# A helical minibinder against a phage protein

The binder covers a mostly helical surface of a phage protein. This surface includes a stretch of mixed charge near the N-terminus, a central helix bearing tyrosines and glutamates, and a region where a loop lies beside aromatic, aliphatic and amide side chains. The binder is 65 residues long and faces the target with its second and third helices.

Target sequence: MQLKLQNKDLLTIKCVLEKLHIQNMKINRGRVKFYKHILTKVEEYYQDEQEILKKVAIINDGGSFATDENGNIQLQDGESYENVNHQLNELAQEKAVFHAGEYEEQYKTFFVWLTECEEDLTMDESILVDELLEQFEKQISEEEK

Starting binder sequence: MKENEEEIEFLIELAKDLQKQKNSPNVSPQEKLKLRVQIRELMEELKELAGGDVEIIEKISKIVR

In silico complex, binder last:
């Protein structure tokens, strides 16, 4: 089973997973395994952002980004704020890919539970959860063939 | 740790406010980048304060909403 999320949506799904009320240990194992994958992808996303910024920003001797008197990040000669923000936006839209691997049954158990979940979600959270459930349901339908 | 919990809650609310400002239609590209960096620094500080502590992570989740 493989699931995909844009990097910009990782924190929203992290928050959804954190607020779920799950008493069943088998279901909660799937939630925990997916949550750990989310944390790994969040860290990778932040490291990739840092790598972009280090290439374009002026770096102080201590490793921090140089700023002007208004706190604006100072860029190296030839760099533009519009281009840097474009690169960061493209990274934010890149898909983080989640492979269940040896945890396939835990993922299935959790996502089945999630289809019936009555947790109070915001609209933004509901949209993302629905996108994940569509991916899950499509793959389960393919396996039943 | 009451003091740590209050600091975490404050930093989360600040990050939310900065995210809202960053997504505002009136923000310049220069200020947008400033806000991106500030939010990232807050998220790194939150990560350090949580320290992998499941109890602290759960408290963060109640506020990120």
């Amino acid at each position: 089973m493989q699931l995909k999320l844009q990097n910009k949506d990782l924190l929203t799904i992290k928050c959804v997973l954190e607020k779920l009320h799950i008493q069943n240990m088998k279901i909660n194992r799937g939630r925990v395994k997916f949550y750990k994958h989310i944390l790994t992808k969040v860290e990778e996303y932040y490291q990739d952002e840092q790598e972009i910024l280090k290439k374009v920003a002026i770096i102080n001797d201590g490793g921090s980004f140089a700023t002007d008197e208004n706190g604006n990040i100072q860029l190296q000669d030839g760099e533009s704020y519009e281009n840097v923000n474009h690169q960061l936006n493209e990274l934010a839209q890149e898909k983080a890919v989640f492979h269940a691997g040896e945890y396939e049954e835990q993922y299935k158990t959790f996502f089945v539970w999630l289809t019936e979940c009555e947790e109070d979600l915001t609209m933004d959270e509901s949209i993302l959860v629905d996108e994940l459930l569509e991916q899950f349901e499509k793959q389960i339908s393919e396996e039943e063939k | 740790m009451k003091e740590n919990e209050e600091e975490i809650e404050f930093l989360i609310e600040l990050a939310k406010d900065l995210q809202k400002q960053k997504n505002s239609p009136n923000v310049s590209p220069q200020e947008k980048l400033k806000l991106r960096v500030q939010i990232r620094e807050l998220m790194e500080e939150l990560k350090e304060l949580a320290g992998g502590d499941v109890e602290i992570i759960e408290k963060i989740s109640k506020i990120v909403r």

Nothing here is measured in a laboratory: every structure and every effect comes from a computational prediction. Each variant is built on the running best and compared with it, and all mutations are in the binder.

## The central helix and the N-terminal stretch

E44D makes computed binding go down. In the starting design, binder Glu44 only grazes target Tyr46, and with Asp44 the complex cannot be modelled reliably. Aspartate keeps the charge but holds it one carbon closer to the backbone and is less suited to a helix. That may contribute, though so faint a contact does not explain the result. Glu44 stays.

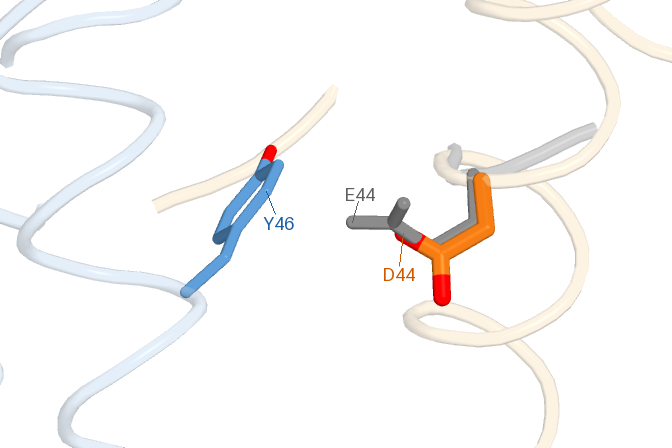
E44D near target Tyr46, with the variant laid onto the earlier pose; in all close-ups the old side chain is gray, the new one orange and the target's residues blue. Dashes in these pictures mark polar contacts in a single prediction; some don't hold up in repeat predictions, and the text doesn't count them.

For I57T the predicted effect is positive. Ile57, on the binder's third helix, rests against target Glu18, while Thr57 lightly brushes both Lys14 and Glu18. A small side chain with a hydroxyl plausibly suits these charged neighbors better than a purely hydrocarbon one. This variant becomes the running best.

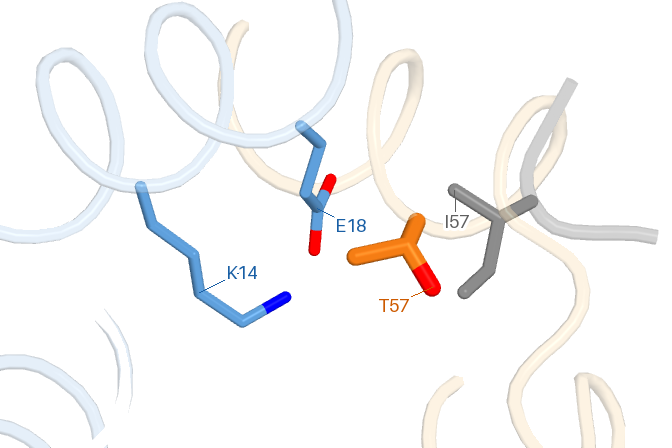
I57T with target Lys14 and Glu18, the old binder laid onto the new pose.

## Along the binder's second helix

The variant combining L33I, K34Y and E44L is predicted to bind far more weakly. Binder Leu33 normally nestles among target Ile73, Tyr81 and Val84. Lys34 lies along Gly71 and Asn72 in the target's loop and hydrogen-bonds to the backbone of Asn70, and Glu44 leans on Tyr46. The variant has no dependable binding geometry. Changed branching in the hydrophobic patch and a ring in place of the flexible lysine are both possible causes, but the mutations cannot be judged separately. None is kept.

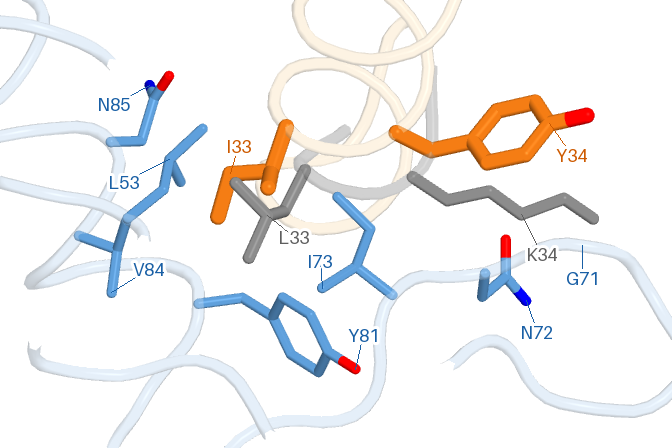
L33I and K34Y beside target Ile73, Tyr81, Val84 and the loop residues Gly71 and Asn72.

With E31S, R36E and R40A together, computed binding drops sharply. Binder Glu31 makes only glancing contact with target Asn72, but the arginines are well engaged. Arg36 hydrogen-bonds to Asn85 and Asn89 and lies against Leu88, while Arg40 rests on Tyr46 and forms a salt bridge with Glu49. After mutation, the binder cannot be placed with confidence. Losing the long hydrogen-bond donors is the likeliest explanation, although neither is tested alone. The variant is set aside.

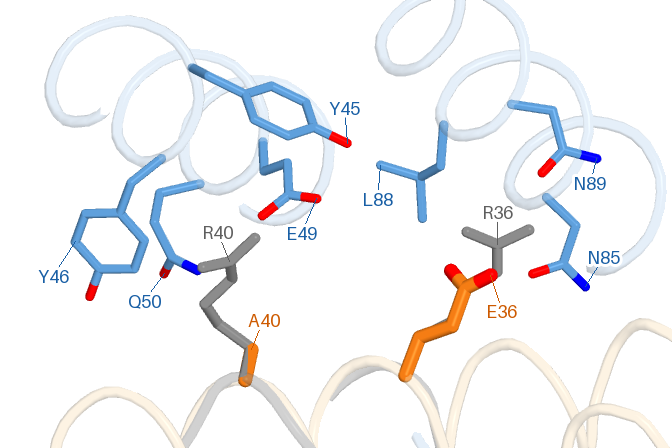
R36E and R40A, laid onto the earlier pose, with target residues including Tyr46, Glu49, Asn85 and Asn89.

K47L raises computed binding. Binder Lys47 forms a salt bridge with target Glu43, and Leu47 gives this up for nonpolar contact with Leu11. Elsewhere, binder Arg40 gains a hydrogen bond to Tyr46, Val54 settles against Glu18 and Lys19, and Val37 loses touch with Phe65. An exposed salt bridge is often worth little because water competes for both partners, so covering a leucine may be the better trade. Leu47 joins Thr57 in the running best.

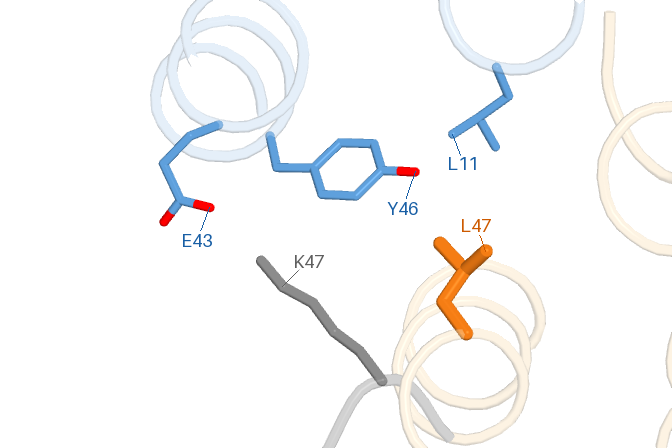
K47L with target Leu11, Glu43 and Tyr46.

Q30E, K32V and R65Q in combination have a strongly negative predicted effect. In the running best, binder Gln30 contacts target Asn72 and Tyr81, Lys32 lies against Asn85, and the terminal Arg65 pairs with Asp124. The variant docks in a different arrangement: Glu30 touches Leu11 and forms a salt bridge with Lys14, Val32 meets Tyr46, and Gln65 skims Leu53, Ile73 and Asn85. These contacts reflect a displaced binder more than a local improvement, and the mutations are dropped.

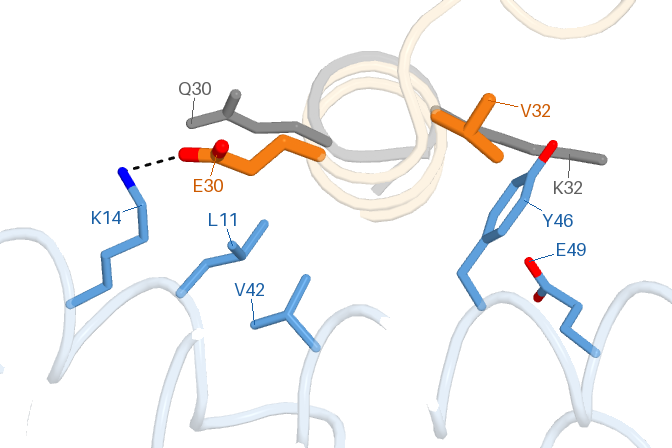
Q30E and K32V with target residues including Leu11, Lys14 and Tyr46, the old binder laid onto the new pose.

E44Y leaves computed binding essentially unchanged. Binder Tyr44 sits against target Tyr46 as the glutamate does, and the hydrogen bond from Arg40 to Tyr46 disappears. The position evidently has room for a ring but shows no net benefit from it, so Glu44 remains.

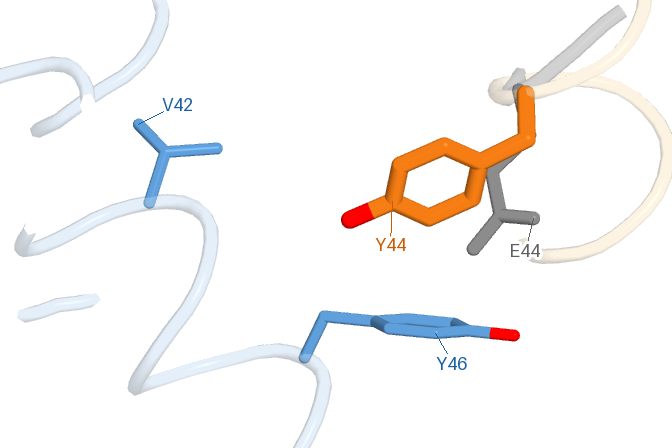
E44Y with target Val42 and Tyr46.

## The patch around target Tyr81

L33V lowers computed binding by a large margin. Binder Val33 still touches target Tyr81 and Val84 but no longer reaches Ile73, and Arg40 loses its hydrogen bond to Tyr46. Valine is shorter than leucine and branches next to the backbone, so it probably leaves the hydrophobic patch underfilled. Leu33 is retained.

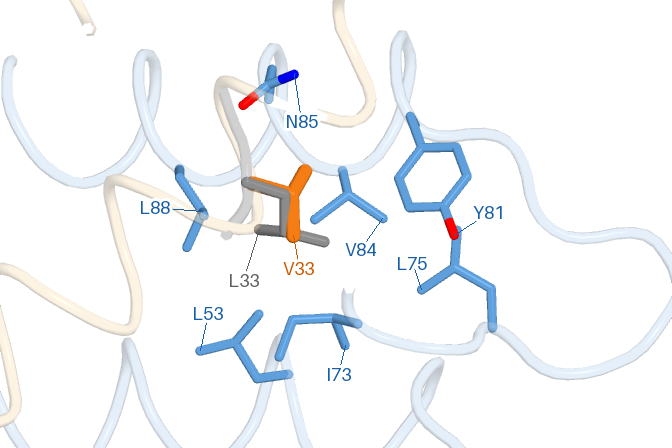
L33V among target residues including Ile73, Tyr81 and Val84.

For L33H, the predicted effect is strongly negative. Leucine's contacts with target Ile73, Tyr81 and Val84 give way to a complex too uncertain to interpret. Histidine has enough bulk, but it is flat and polar, and its ring nitrogens would find few partners here. Together with the valine result, this suggests that the site needs both leucine's reach and its nonpolar character. The running best is unchanged.

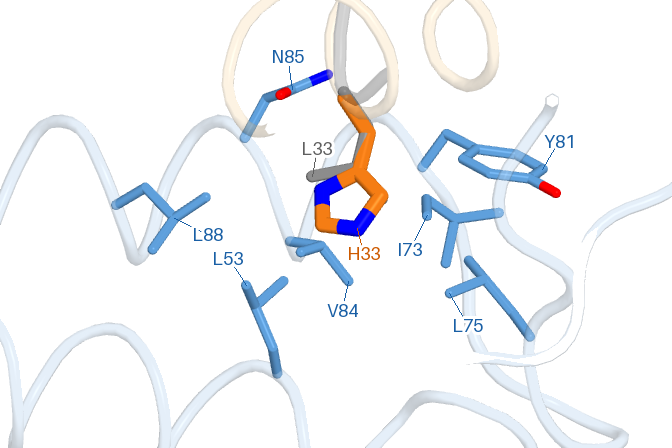
L33H, laid onto the earlier pose, among target residues including Ile73, Tyr81 and Val84.

The P29K variant is predicted to bind more weakly. Binder Pro29 lies against target Tyr81 and Glu82, with a backbone hydrogen bond to Asn85. Lys29 preserves all of this and adds a salt bridge to Glu82, so the contacts do not account for the decline. Proline may help by stiffening the start of the second helix, and it stays.

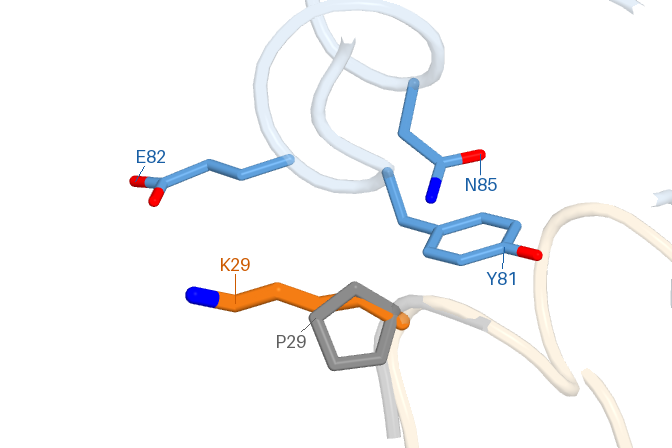
P29K with target Tyr81, Glu82 and Asn85.

## Target Glu43 and the binder's flanks

E44R makes computed binding go up. Binder Arg44 keeps the contact with target Tyr46 and adds a salt bridge to Glu43, the former partner of Lys47. Nearby, binder Glu41 gains a hydrogen bond to Tyr46, while Arg40 loses its own and lies more closely against Glu49. With aspartate unfavorable and tyrosine making no difference, the benefit plausibly comes from a long, positive side chain that reaches the acid. Arg44 is carried forward.

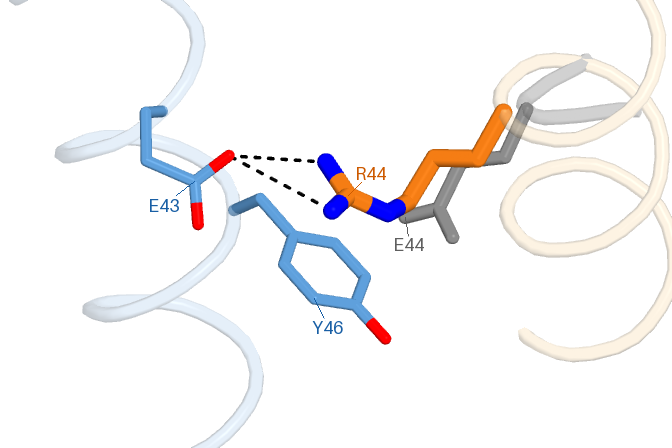
E44R with target Glu43 and Tyr46.

When L33V, K34V and S61N are combined, computed binding falls steeply. The mutations affect binder Leu33 in the hydrophobic patch, Lys34 at the Asn70 loop and Ser61 against target Leu11, and no trustworthy complex emerges. L33V causes a large predicted loss by itself and could be sufficient here, which leaves the other mutations unresolved. The variant is discarded.

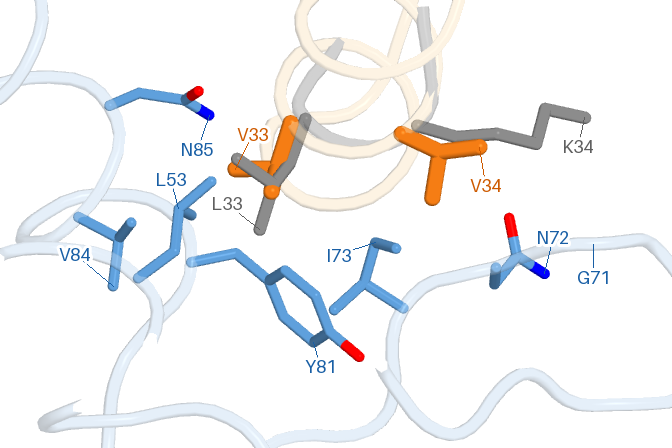
L33V and K34V, laid onto the earlier pose, with target residues including Gly71, Asn72, Ile73 and Tyr81.

The variant carrying V54A, E58R and V64T is predicted to bind far more tightly. Binder Ala54 keeps valine's contacts with target Glu18 and Lys19. Glu58 touches Cys15 and pairs with Lys19, but it also sits close to the like-charged Glu125; Arg58 keeps the Cys15 contact and loses both the salt bridge and the repulsion. Position 64 has no persistent target contact before or after.

On the second helix, binder Arg40 now hydrogen-bonds to Tyr45 and Tyr46, and Leu47 reaches Tyr46. Arg40 eases its side-on contact with Glu49, and Glu41 gives up its hydrogen bond. Relief of repulsion and a closer fit around the alanine are plausible contributors, but no single mutation can be credited. All three enter the running best.

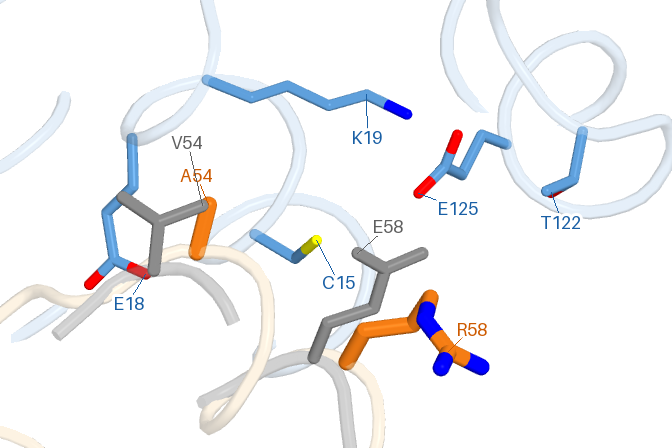
V54A and E58R with target residues including Cys15, Glu18, Lys19 and Glu125.

For K34P, R40E and S61K together, the predicted effect is large and negative. The running best has binder Lys34 bonded to the target loop, Arg40 engaging Tyr45, Tyr46 and Glu49, and Ser61 against Leu11. The variant yields no credible docked structure. Proline may distort the helix, Glu40 would face the like-charged Glu49, and lysine may crowd Leu11. Their shares are unknown, and none is adopted.

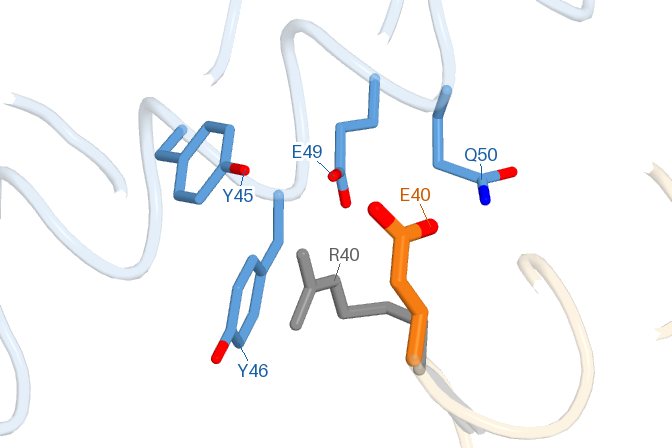
R40E, laid onto the earlier pose, with target Tyr45, Tyr46, Glu49 and Gln50.

Q30E alone has no appreciable predicted effect. Binder Glu30 keeps the contacts with target Asn72 and Tyr81 but brings its charge near Asp68. Arg40 moves against Glu49 and loses its hydrogen bond to Tyr46, and Leu47 also parts from Tyr46. This tolerance suggests that the earlier displaced binder owes more to K32V, R65Q or the combination, although the running best has since changed. Gln30 stays.

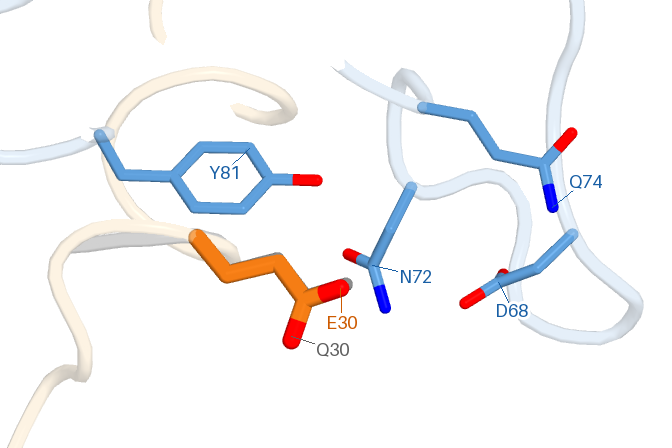
Q30E with target Asp68, Asn72, Gln74 and Tyr81.

With S61V, computed binding holds about level. Binder Val61 contacts target Leu11 just as serine does, while Leu47 gains contact with Lys14 and Arg40 loses its hydrogen bond to Tyr45. The extra nonpolar surface brings no clear advantage, and Ser61 is kept.

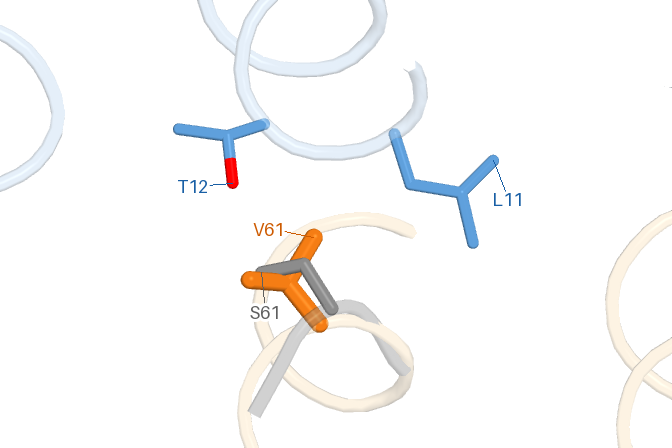
S61V with target Leu11 and Thr12.

## What the target surface favors

The best design overall carries E44R, K47L, V54A, I57T, E58R and V64T. Its interface is modelled with confidence, and it is predicted to bind far more tightly than the starting binder.

Final binder sequence: MKENEEEIEFLIELAKDLQKQKNSPNVSPQEKLKLRVQIRELMRELLELAGGDAEITRKISKITR

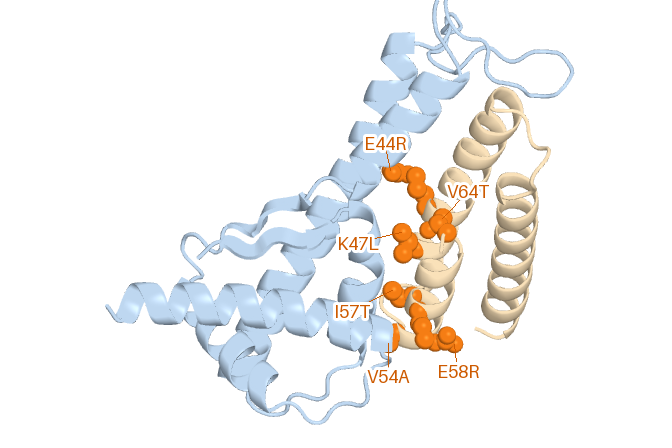
The final complex, with the target in pale blue, the binder in pale orange and the side chains that differ from the start as orange spheres.

The predictions favor an interface carried mainly by the binder's second helix. The clearest preference is for leucine at position 33, which in the final model sits among target Leu53, Tyr81 and Val84, with binder Val37 covering Ile73. Proline is favored over lysine at 29, and leucine over lysine at 47, facing Leu11 and Tyr46.

Long, positive side chains suit the polar surroundings: binder Lys34 at the Asn70 loop, Arg36 at Asn85 and Asn89, Arg40 at the tyrosines and Glu49, and Arg44 at Glu43. Of these, only Arg44 is supported by a single mutation.

On the third helix, the predictions favor a small polar residue at 57, where threonine ends up hydrogen-bonded to target Lys14 and Glu18. Ala54 and Arg58 are favored as a group with Thr64, and binder Lys62 and Arg65 pair with Asp124. Positions 30 and 61 tolerate the modest changes tried singly.

The predictions argue against a shorter or polar side chain at 33, aspartate at 44, and combinations that strip the arginines from 36 and 40. They also caution against choosing a residue for a salt bridge alone, since one is added in the unfavorable P29K and one is lost in the favorable K47L.